Q: The target is an ACT domain-containing protein from Siphonobacter: MNQSILRIQVIGNASQKLVFNVLNAINRRKGNRVRQMDFAYRDKSQRGFLNVELHEPEHVLIRRISAVEGVVRVNSVAAF

The starting binder is an antibody Fv: VH: EVKLEESGGGLVQPGGSMKLSCAASGFNLDNLFRDWVRQSPEKGLEWVAEILSSRWKYATNYAESVKGRFTISRDDSRSVVYLQMNNLKPEDTGIYYCTGKSGSYWGQGTTLTVSS VL: DIVLTQSPASLAVSLGQRATISCRASESDDDDEEIDINWFQQKAGQPPKFLIYANENLKSGVPARFSGSGSGTDFSLIIHPVEEDDTAVYFCQQTGDYPLTFGGGTKLEIK

Backbone model:
């Protein structure tokens, strides 16, 4: 089975739990697997990316991440 | 502050058509998902339709009860989402809300009444 | 379709007491994954307000007296202590499978 890696870009507030809650949102679906992530805190905001091996439709995951408190913007790009 | 404002509701006869609009304004608007949700005393809250951003080529999904009759669309340059409703039925009566950011933002709603 | 059944349809709770609102899903999705439940509050004449996402996580500005719990197909919204301002209808929602669905609502009144 070919699994693509989705790159998810997140911009969020400075909440101490932001990254944790985003990871929880990703991991609630069986088979999803975070392969890499990189976040930076700057000017009372956080932004970064996660590379995710997906086991659900991309837009279902993005809707779930978008609901996370403190997430301001979510984008996704095609897998490598 | 993000603000959503619906318009276009009113009274229409069965079989008629109506087009709703949802104008969005505010700081840092998230445009990934826009939904229409309706509310009636008989059915409560009922998801109607979604439209995704240009990232997903504006793909749409509909509740089975409205498929083929309703069309959701968006104009990102004007920050407006539309709902074209054709062949309206009495069961389509309700308050129509547009939502953004997965239900973090709701408009005040616009009322559609389908009655003879 | 995932049907969400809320109970009770209405309840009256004394000021300061505990209110418990139940939401049961008719099924999990095809992989038997845990369903994520969102909770909304709707006061008379207003649109719904997002309270809780992913079963237990409070949105910003929601008082700590609100909490969510549950797993599998059985979920609860708990309000303790209940205050006058909590008079509203409460809805659960799932977004894990299409069509997106809401529960039928539970009306909470303060005695």
């Amino acid at each position: 089975m070919n699994q693509s890696i989705l790159r998810i870009q997140v911009i969020g507030n400075a909440s101490q739990k932001l990254v944790f809650n985003v990871l929880n949102a990703i991991n609630r679906r069986k088979g999803n697997r975070v392969r890499q992530m990189d976040f930076a805190y700057r000017d009372k905001s956080q932004r970064g990316f996660l590379n995710v091996e997906l086991h659900e439709p991309e837009h279902v995951l993005i809707r779930r991440i978008s609901a996370v408190e403190g997430v301001v913007r979510v984008n996704s790009v095609a897998a490598f | 502050e993000v603000k959503l404002e619906e318009s276009g509701g009113g009274l229409v006869q069965p079989g008629g058509s109506m087009k709703l609009s949802c104008a969005a304004s505010g700081f840092n608007l998230d445009n990934l998902f826009r939904d229409w949700v309706r509310q009636s005393p008989e059915k409560g809250l009922e998801w109607v339709a979604e439209i995704l951003s240009s990232r997903w080529k504006y793909a749409t999904n509909y509740a089975e009860s409205v498929k083929g009759r309703f069309t959701i669309s968006r104009d990102d340059s004007r920050s407006v989402v539309y709902l074209q409703m054709n062949n309206l039925k009495p069961e389509d009566t309700g308050i129509y809300y547009c939502t953004g950011k997965s239900g973090s933002y709701w408009g005040q709603g616009t009322t559609l009444t389908v009655s003879s | 379709d995932i049907v969400l059944t809320q109970s009770p349809a209405s309840l009256a709770v004394s000021l300061g007491q505990r209110a418990t609102i139940s939401c049961r899903a008719s099924e999990s999705d095809d992989d038997d994954e845990e369903i994520d439940i969102n909770w909304f509050q709707q006061k008379a004449g207003q649109p719904p307000k997002f309270l809780i996402y992913a079963n237990e996580n409070l949105k910003s500005g929601v008082p700590a007296r609100f909490s969510g719990s549950g797993s599998g197909t059985d979920f609860s919204l708990i309000i303790h202590p209940v205050e006058e301002d909590d008079t509203a209808v409460y809805f659960c929602q799932q977004t894990g499978d299409y069509p997106l669905t809401f529960g039928g609502g539970t009306k909470l009144e303060i005695k």

Where do they meet?

A: The Fv covers the target's helix from E58 to A67, the following loop and strand through V77, and a basic patch around R28. Binder residues carry H: or L: for heavy or light chain, target residues have no prefix, and numbering is sequential along each chain. Every structure and binding outcome here comes from computation, not measurement.

Q: What does L:D36→S do?

A: This CDR-L1 aspartate forms a salt bridge with R28. Replacing it is computed to be unfavorable. The candidate has no reliable docked arrangement, probably because serine cannot supply the complementary charge.

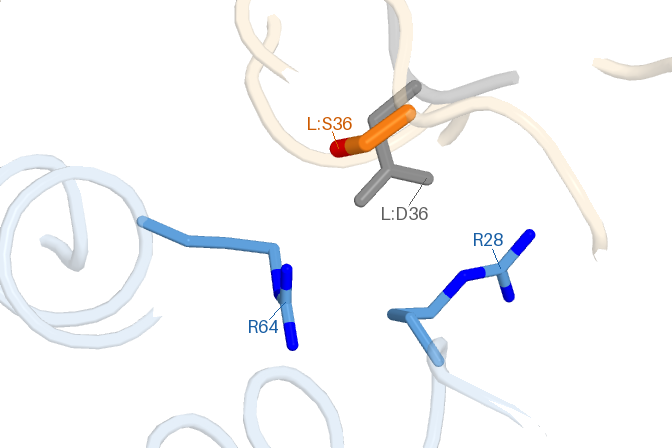
L:D36→S near R28 and R64, with the old side chain gray, the new one orange and target residues blue. Only one of the repeated predictions is pictured each time, with dashes for its possible hydrogen bonds; only those that persist from model to model count as bonds in the text.

Q: What about L:D29→Y/L:L100→M?

A: L:D29 in CDR-L1 has no consistent contact, and L:L100 in CDR-L3 grazes R63. The pair is computed to be neutral and is not kept. Tyrosine brushes R29 and methionine rests against R63, without a net benefit.

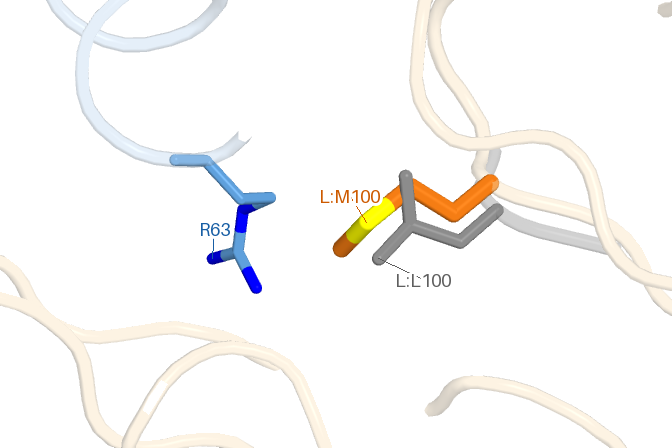
L:L100→M beside R63.

Q: And L:L100→V, at that same leucine on the edge of R63?

A: Valine is computed to be unfavorable, leaving the binder's placement uncertain. Leucine's faint contact hardly explains this, though a shorter, beta-branched residue may support the loop less well.

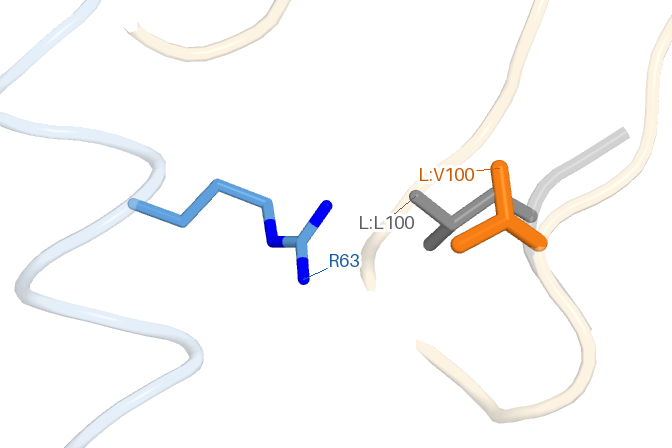
L:L100→V beside R63.

Q: How does L:I35→P fare?

A: The CDR-L1 isoleucine only skims R28. The computed effect is neutral, so the parent sequence stays. Proline skims R28 too, while the L:E34 bridge to R28 and L:T95 packing against R63 disappear, apparently at little cost.

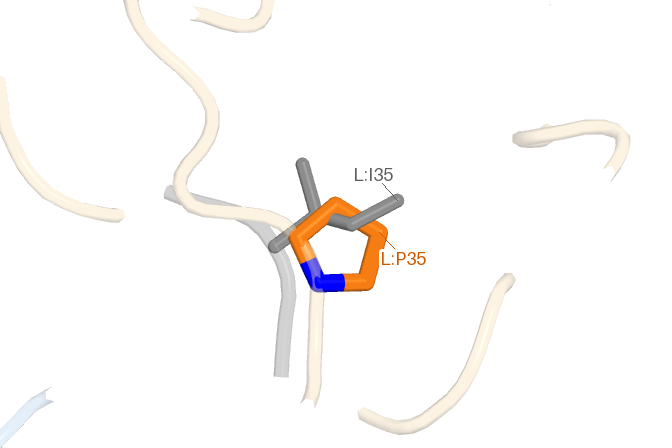
L:I35→P in close-up.

Q: What happens with H:K101→N?

A: This CDR-H3 lysine hydrogen-bonds to the V71 backbone. The mutation is computed to be unfavorable. No dependable complex emerges, perhaps because asparagine is too short to reach that backbone.

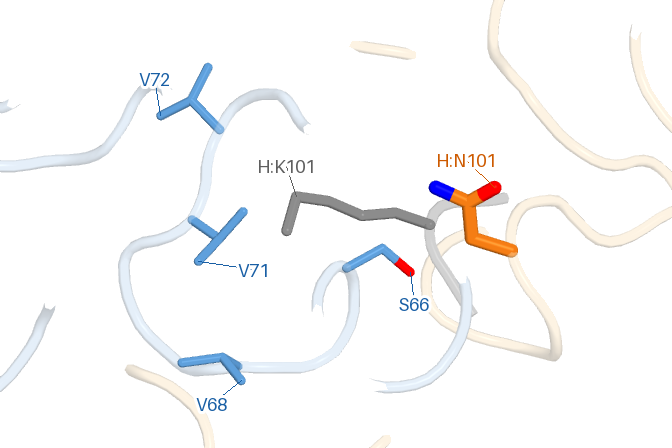
H:K101→N with S66, V68, V71 and V72.

Q: What about L:Y98→F/L:L100→P in CDR-L3?

A: The tyrosine lies against H59 and hydrogen-bonds to it, while the leucine grazes R63. Together the mutations are computed to be unfavorable, with no trustworthy binding geometry. The missing hydroxyl or proline's backbone constraint could be responsible.

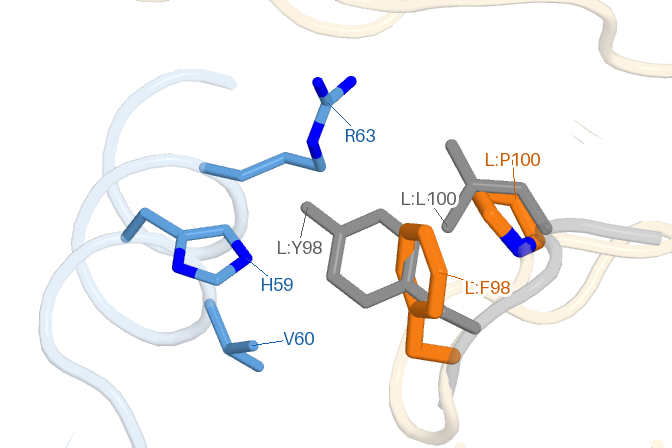
L:Y98→F/L:L100→P with H59, V60 and R63.

Q: And L:Y98→D alone, replacing that ring against H59?

A: It is computed to be favorable, and this candidate becomes the parent sequence. Aspartate keeps a hydrogen bond to H59 and adds a salt bridge to R63, so its charge probably suits the site. Elsewhere, H:N31 meets R73, H:K101 meets S66 and the L:T95 backbone bonds to R63, while the bridges from H:D35 to R63 and L:E34 to R28 are lost.

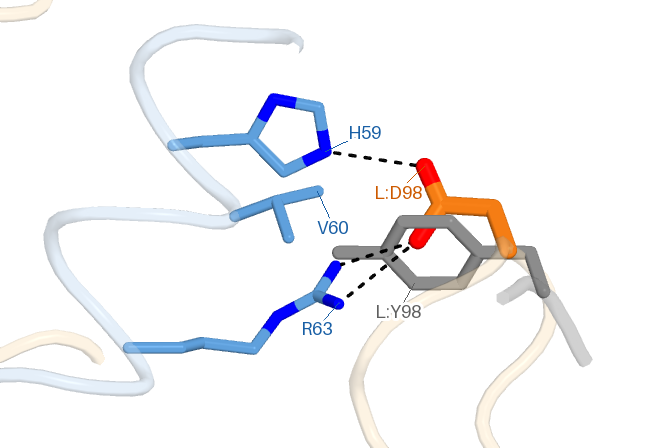
L:Y98→D with H59, V60 and R63.

Q: What does H:L32→I do?

A: In the parent sequence, this CDR-H1 leucine just brushes V72. Its isomer is computed to be unfavorable. Isoleucine makes only glancing contact with V72 and R73, which leaves the result unexplained.

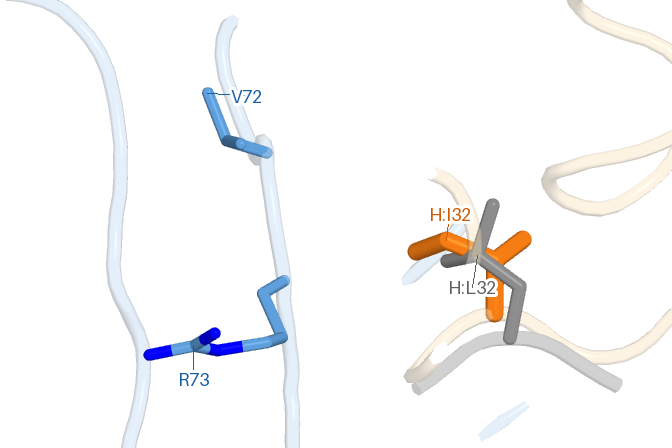
H:L32→I near V72 and R73.

Q: How about H:W56→F?

A: The CDR-H2 tryptophan hydrogen-bonds to E58 and lies against E58, I62, N75 and S76. Phenylalanine is computed to be favorable and is carried forward. It settles against E58, H59 and I62, suggesting that a smaller ring fits the helix well enough to outweigh the lost hydrogen bond.

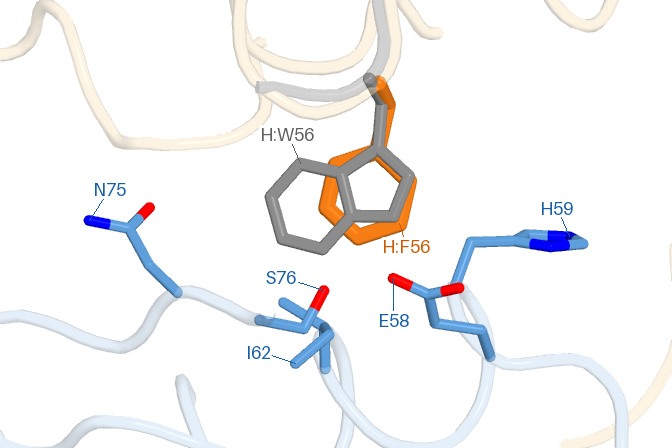
H:W56→F with E58, H59, I62, N75 and S76.

Q: What comes of L:E33→N?

A: This CDR-L1 glutamate forms a salt bridge with R29. The swap is computed to be favorable and joins the parent sequence. Asparagine nestles against R29 and K30 and hydrogen-bonds to the K30 backbone, while L:D36 gains a bridge to R64. A close backbone bond may be worth more here than the original charge pair.

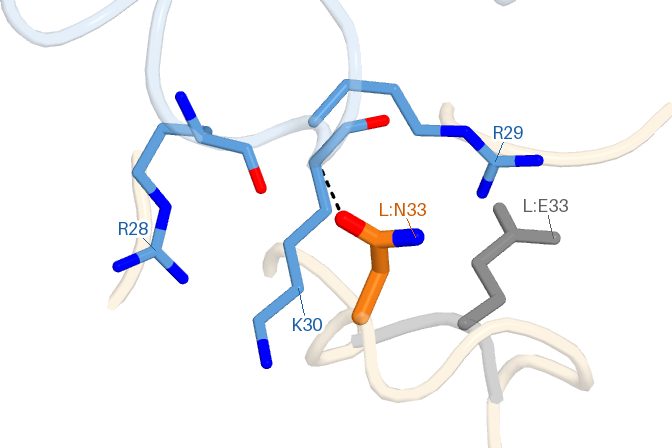
L:E33→N with R28, R29 and K30.

Q: And L:D97→E?

A: The CDR-L3 aspartate has no lasting target contact. Lengthening it is computed to be neutral, so aspartate stays. Glutamate retains the charge and also finds no partner, which may be why little changes, although L:D32 stops touching K30.

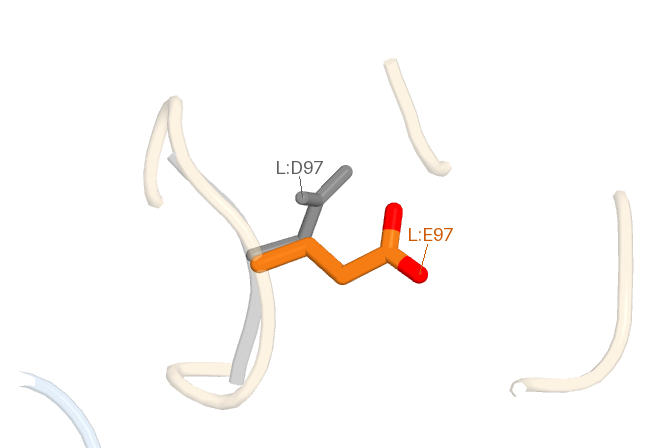
L:D97→E in close-up.

Q: What about H:N31→Y?

A: This CDR-H1 asparagine now rests on N75. Tyrosine is computed to be unfavorable. It lies against R73 instead, while H:F27 loses V72 and L:D32 loses K30. The bulky ring may disturb how its loop meets the strand.

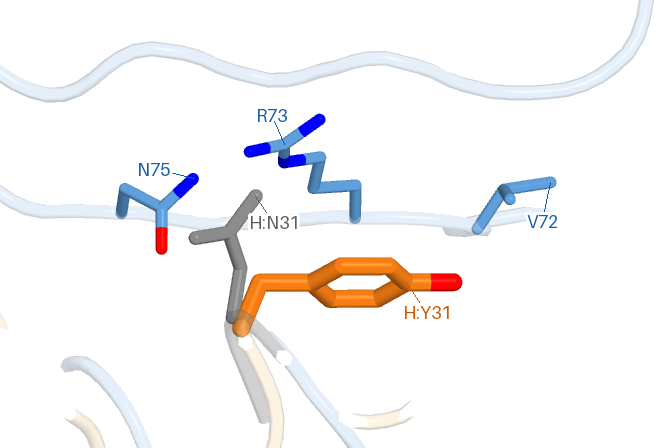
H:N31→Y with V72, R73 and N75.

Q: How does H:L52→Y fare?

A: The CDR-H2 leucine sits against H59. This candidate is computed to be strongly unfavorable. Tyrosine still touches H59, but H:F56 shifts from H59 toward S76, suggesting crowding. H:F27 also loses V72 and L:D32 loses K30, and a new hydrogen bond from H:S102 to S66 does not appear to compensate.

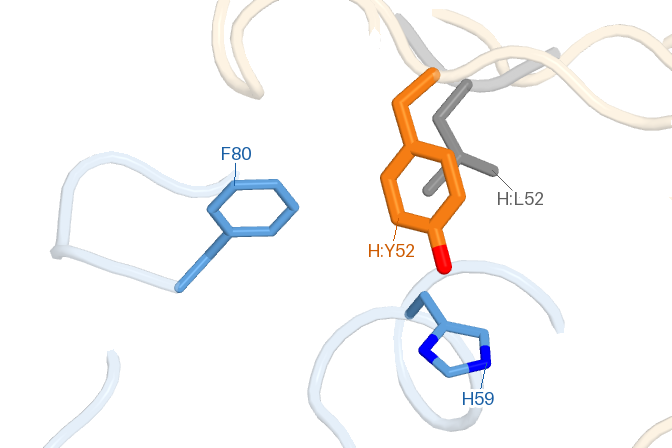
H:L52→Y with H59 and F80.

Q: What does L:D32→G/L:P99→T do?

A: L:D32 in CDR-L1 leans on K30, while L:P99 in CDR-L3 has no regular partner. The combination is computed to be favorable, and both are retained. The glycine backbone hydrogen-bonds to K30, threonine makes no stable contact, and a backbone bond to R63 passes from L:T95 to L:D97. Added freedom may let both loops settle, but neither mutation can be credited alone.

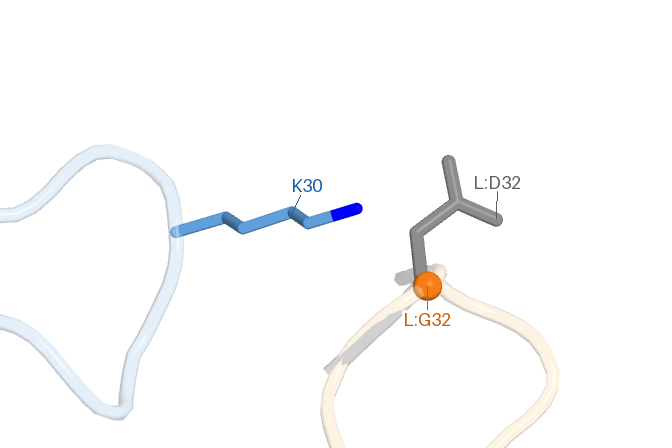
L:D32→G beside K30.

Q: And H:F56→Q/L:D97→Y?

A: The phenylalanine covers E58, H59 and I62, and the aspartate's backbone bonds to R63. The computed effect is unfavorable. Glutamine hydrogen-bonds to E58 and S76, tyrosine keeps the backbone bond, and L:T95 regains its own. However, H:R55 loses its E58 bridge and V77 contact, and L:D98 loses its R63 bridge. Giving up aromatic packing is a plausible cause, though the mutations are not separated.

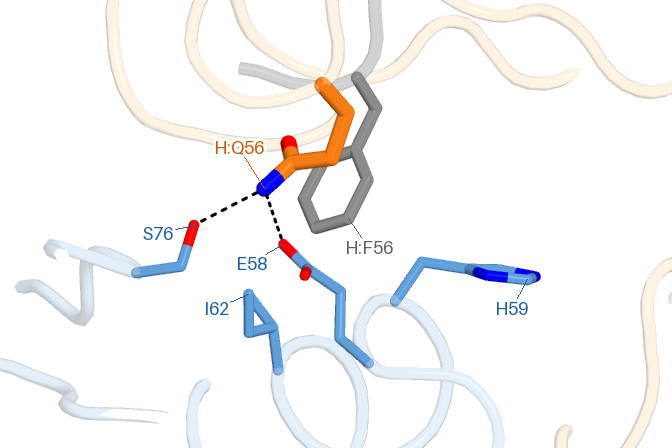
H:F56→Q with E58, H59, I62 and S76.

Q: What about L:D97→E now that this aspartate's backbone bonds to R63?

A: It is again computed to be neutral and is not adopted. Glutamate reaches P57 and V60, its backbone bonds to H59 and R63, and the L:G96 backbone also bonds to R63. These gains may be offset as H:F27 and H:N28 release R73 and L:D98 loses its R63 bridge.

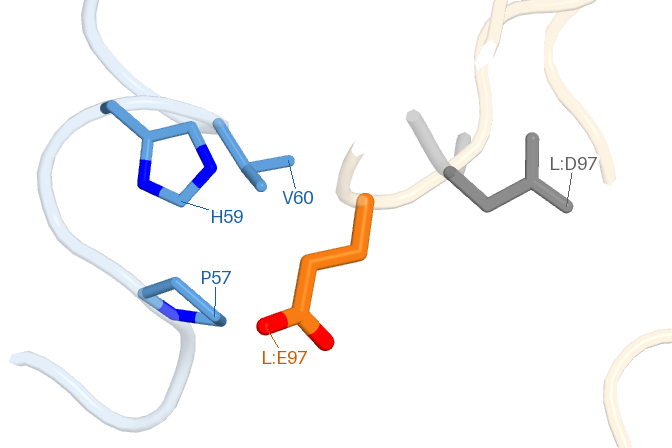
L:D97→E with P57, H59 and V60.

Q: How about L:T95→P?

A: This CDR-L3 threonine lightly touches R63. Proline is computed to be neutral, leaving the parent sequence unchanged. It has no persistent contact itself, but L:G96 gains a backbone bond to R63 and L:D97 engages H59 and V60. Meanwhile the bridges from L:D29 to R29 and L:D98 to R63 vanish, as does L:L100 packing against R63, so the changes seem to cancel.

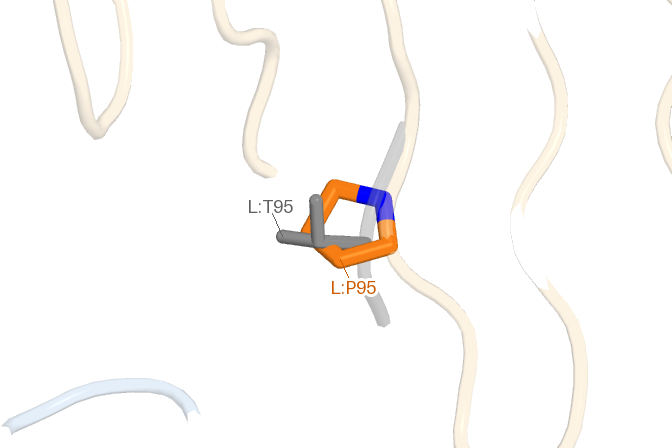
L:T95→P in close-up.

Q: Which design is best overall?

A: The one carrying H:W56→F/L:D32→G/L:E33→N/L:Y98→D/L:P99→T is computed to be far more favorable than the start, with a confidently predicted interface. Its sequence is: VH: EVKLEESGGGLVQPGGSMKLSCAASGFNLDNLFRDWVRQSPEKGLEWVAEILSSRFKYATNYAESVKGRFTISRDDSRSVVYLQMNNLKPEDTGIYYCTGKSGSYWGQGTTLTVSS VL: DIVLTQSPASLAVSLGQRATISCRASESDDDGNEIDINWFQQKAGQPPKFLIYANENLKSGVPARFSGSGSGTDFSLIIHPVEEDDTAVYFCQQTGDDTLTFGGGTKLEIK

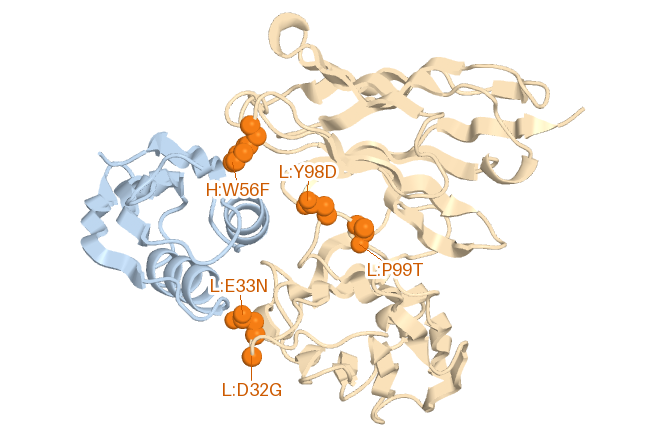
The whole complex, with the target pale blue, the binder pale orange and side chains that differ from the start as orange spheres.

Q: What does this target want from a binder?

A: The predictions favor acidic side chains facing its arginines: L:E34 and L:D36 at R28, L:D36 also at R64, L:D29 and L:D31 at R29, and H:E50 and L:D98 at R63. Beside K30, they favor small, uncharged residues that form hydrogen bonds involving the backbone, as L:N33 and L:G32 do.

Around H59 and I62, they favor closely fitted hydrophobic groups, with leucine at H:52 and phenylalanine at H:56 alongside H:F33. The long H:K101 reaches the S66 and V71 backbones, and the small, polar H:N31 suits the strand. H:R55 near E58 and S76, and L:Y53, L:K59 and L:S60 around E69, also carry the modelled interface, though no candidate varies them.

The predictions argue against serine at L:36, asparagine at H:101, beta-branched replacements for H:L32 or L:L100, and tyrosine at H:31 or especially H:52. They also suggest judging each new contact against what is lost elsewhere in the interface.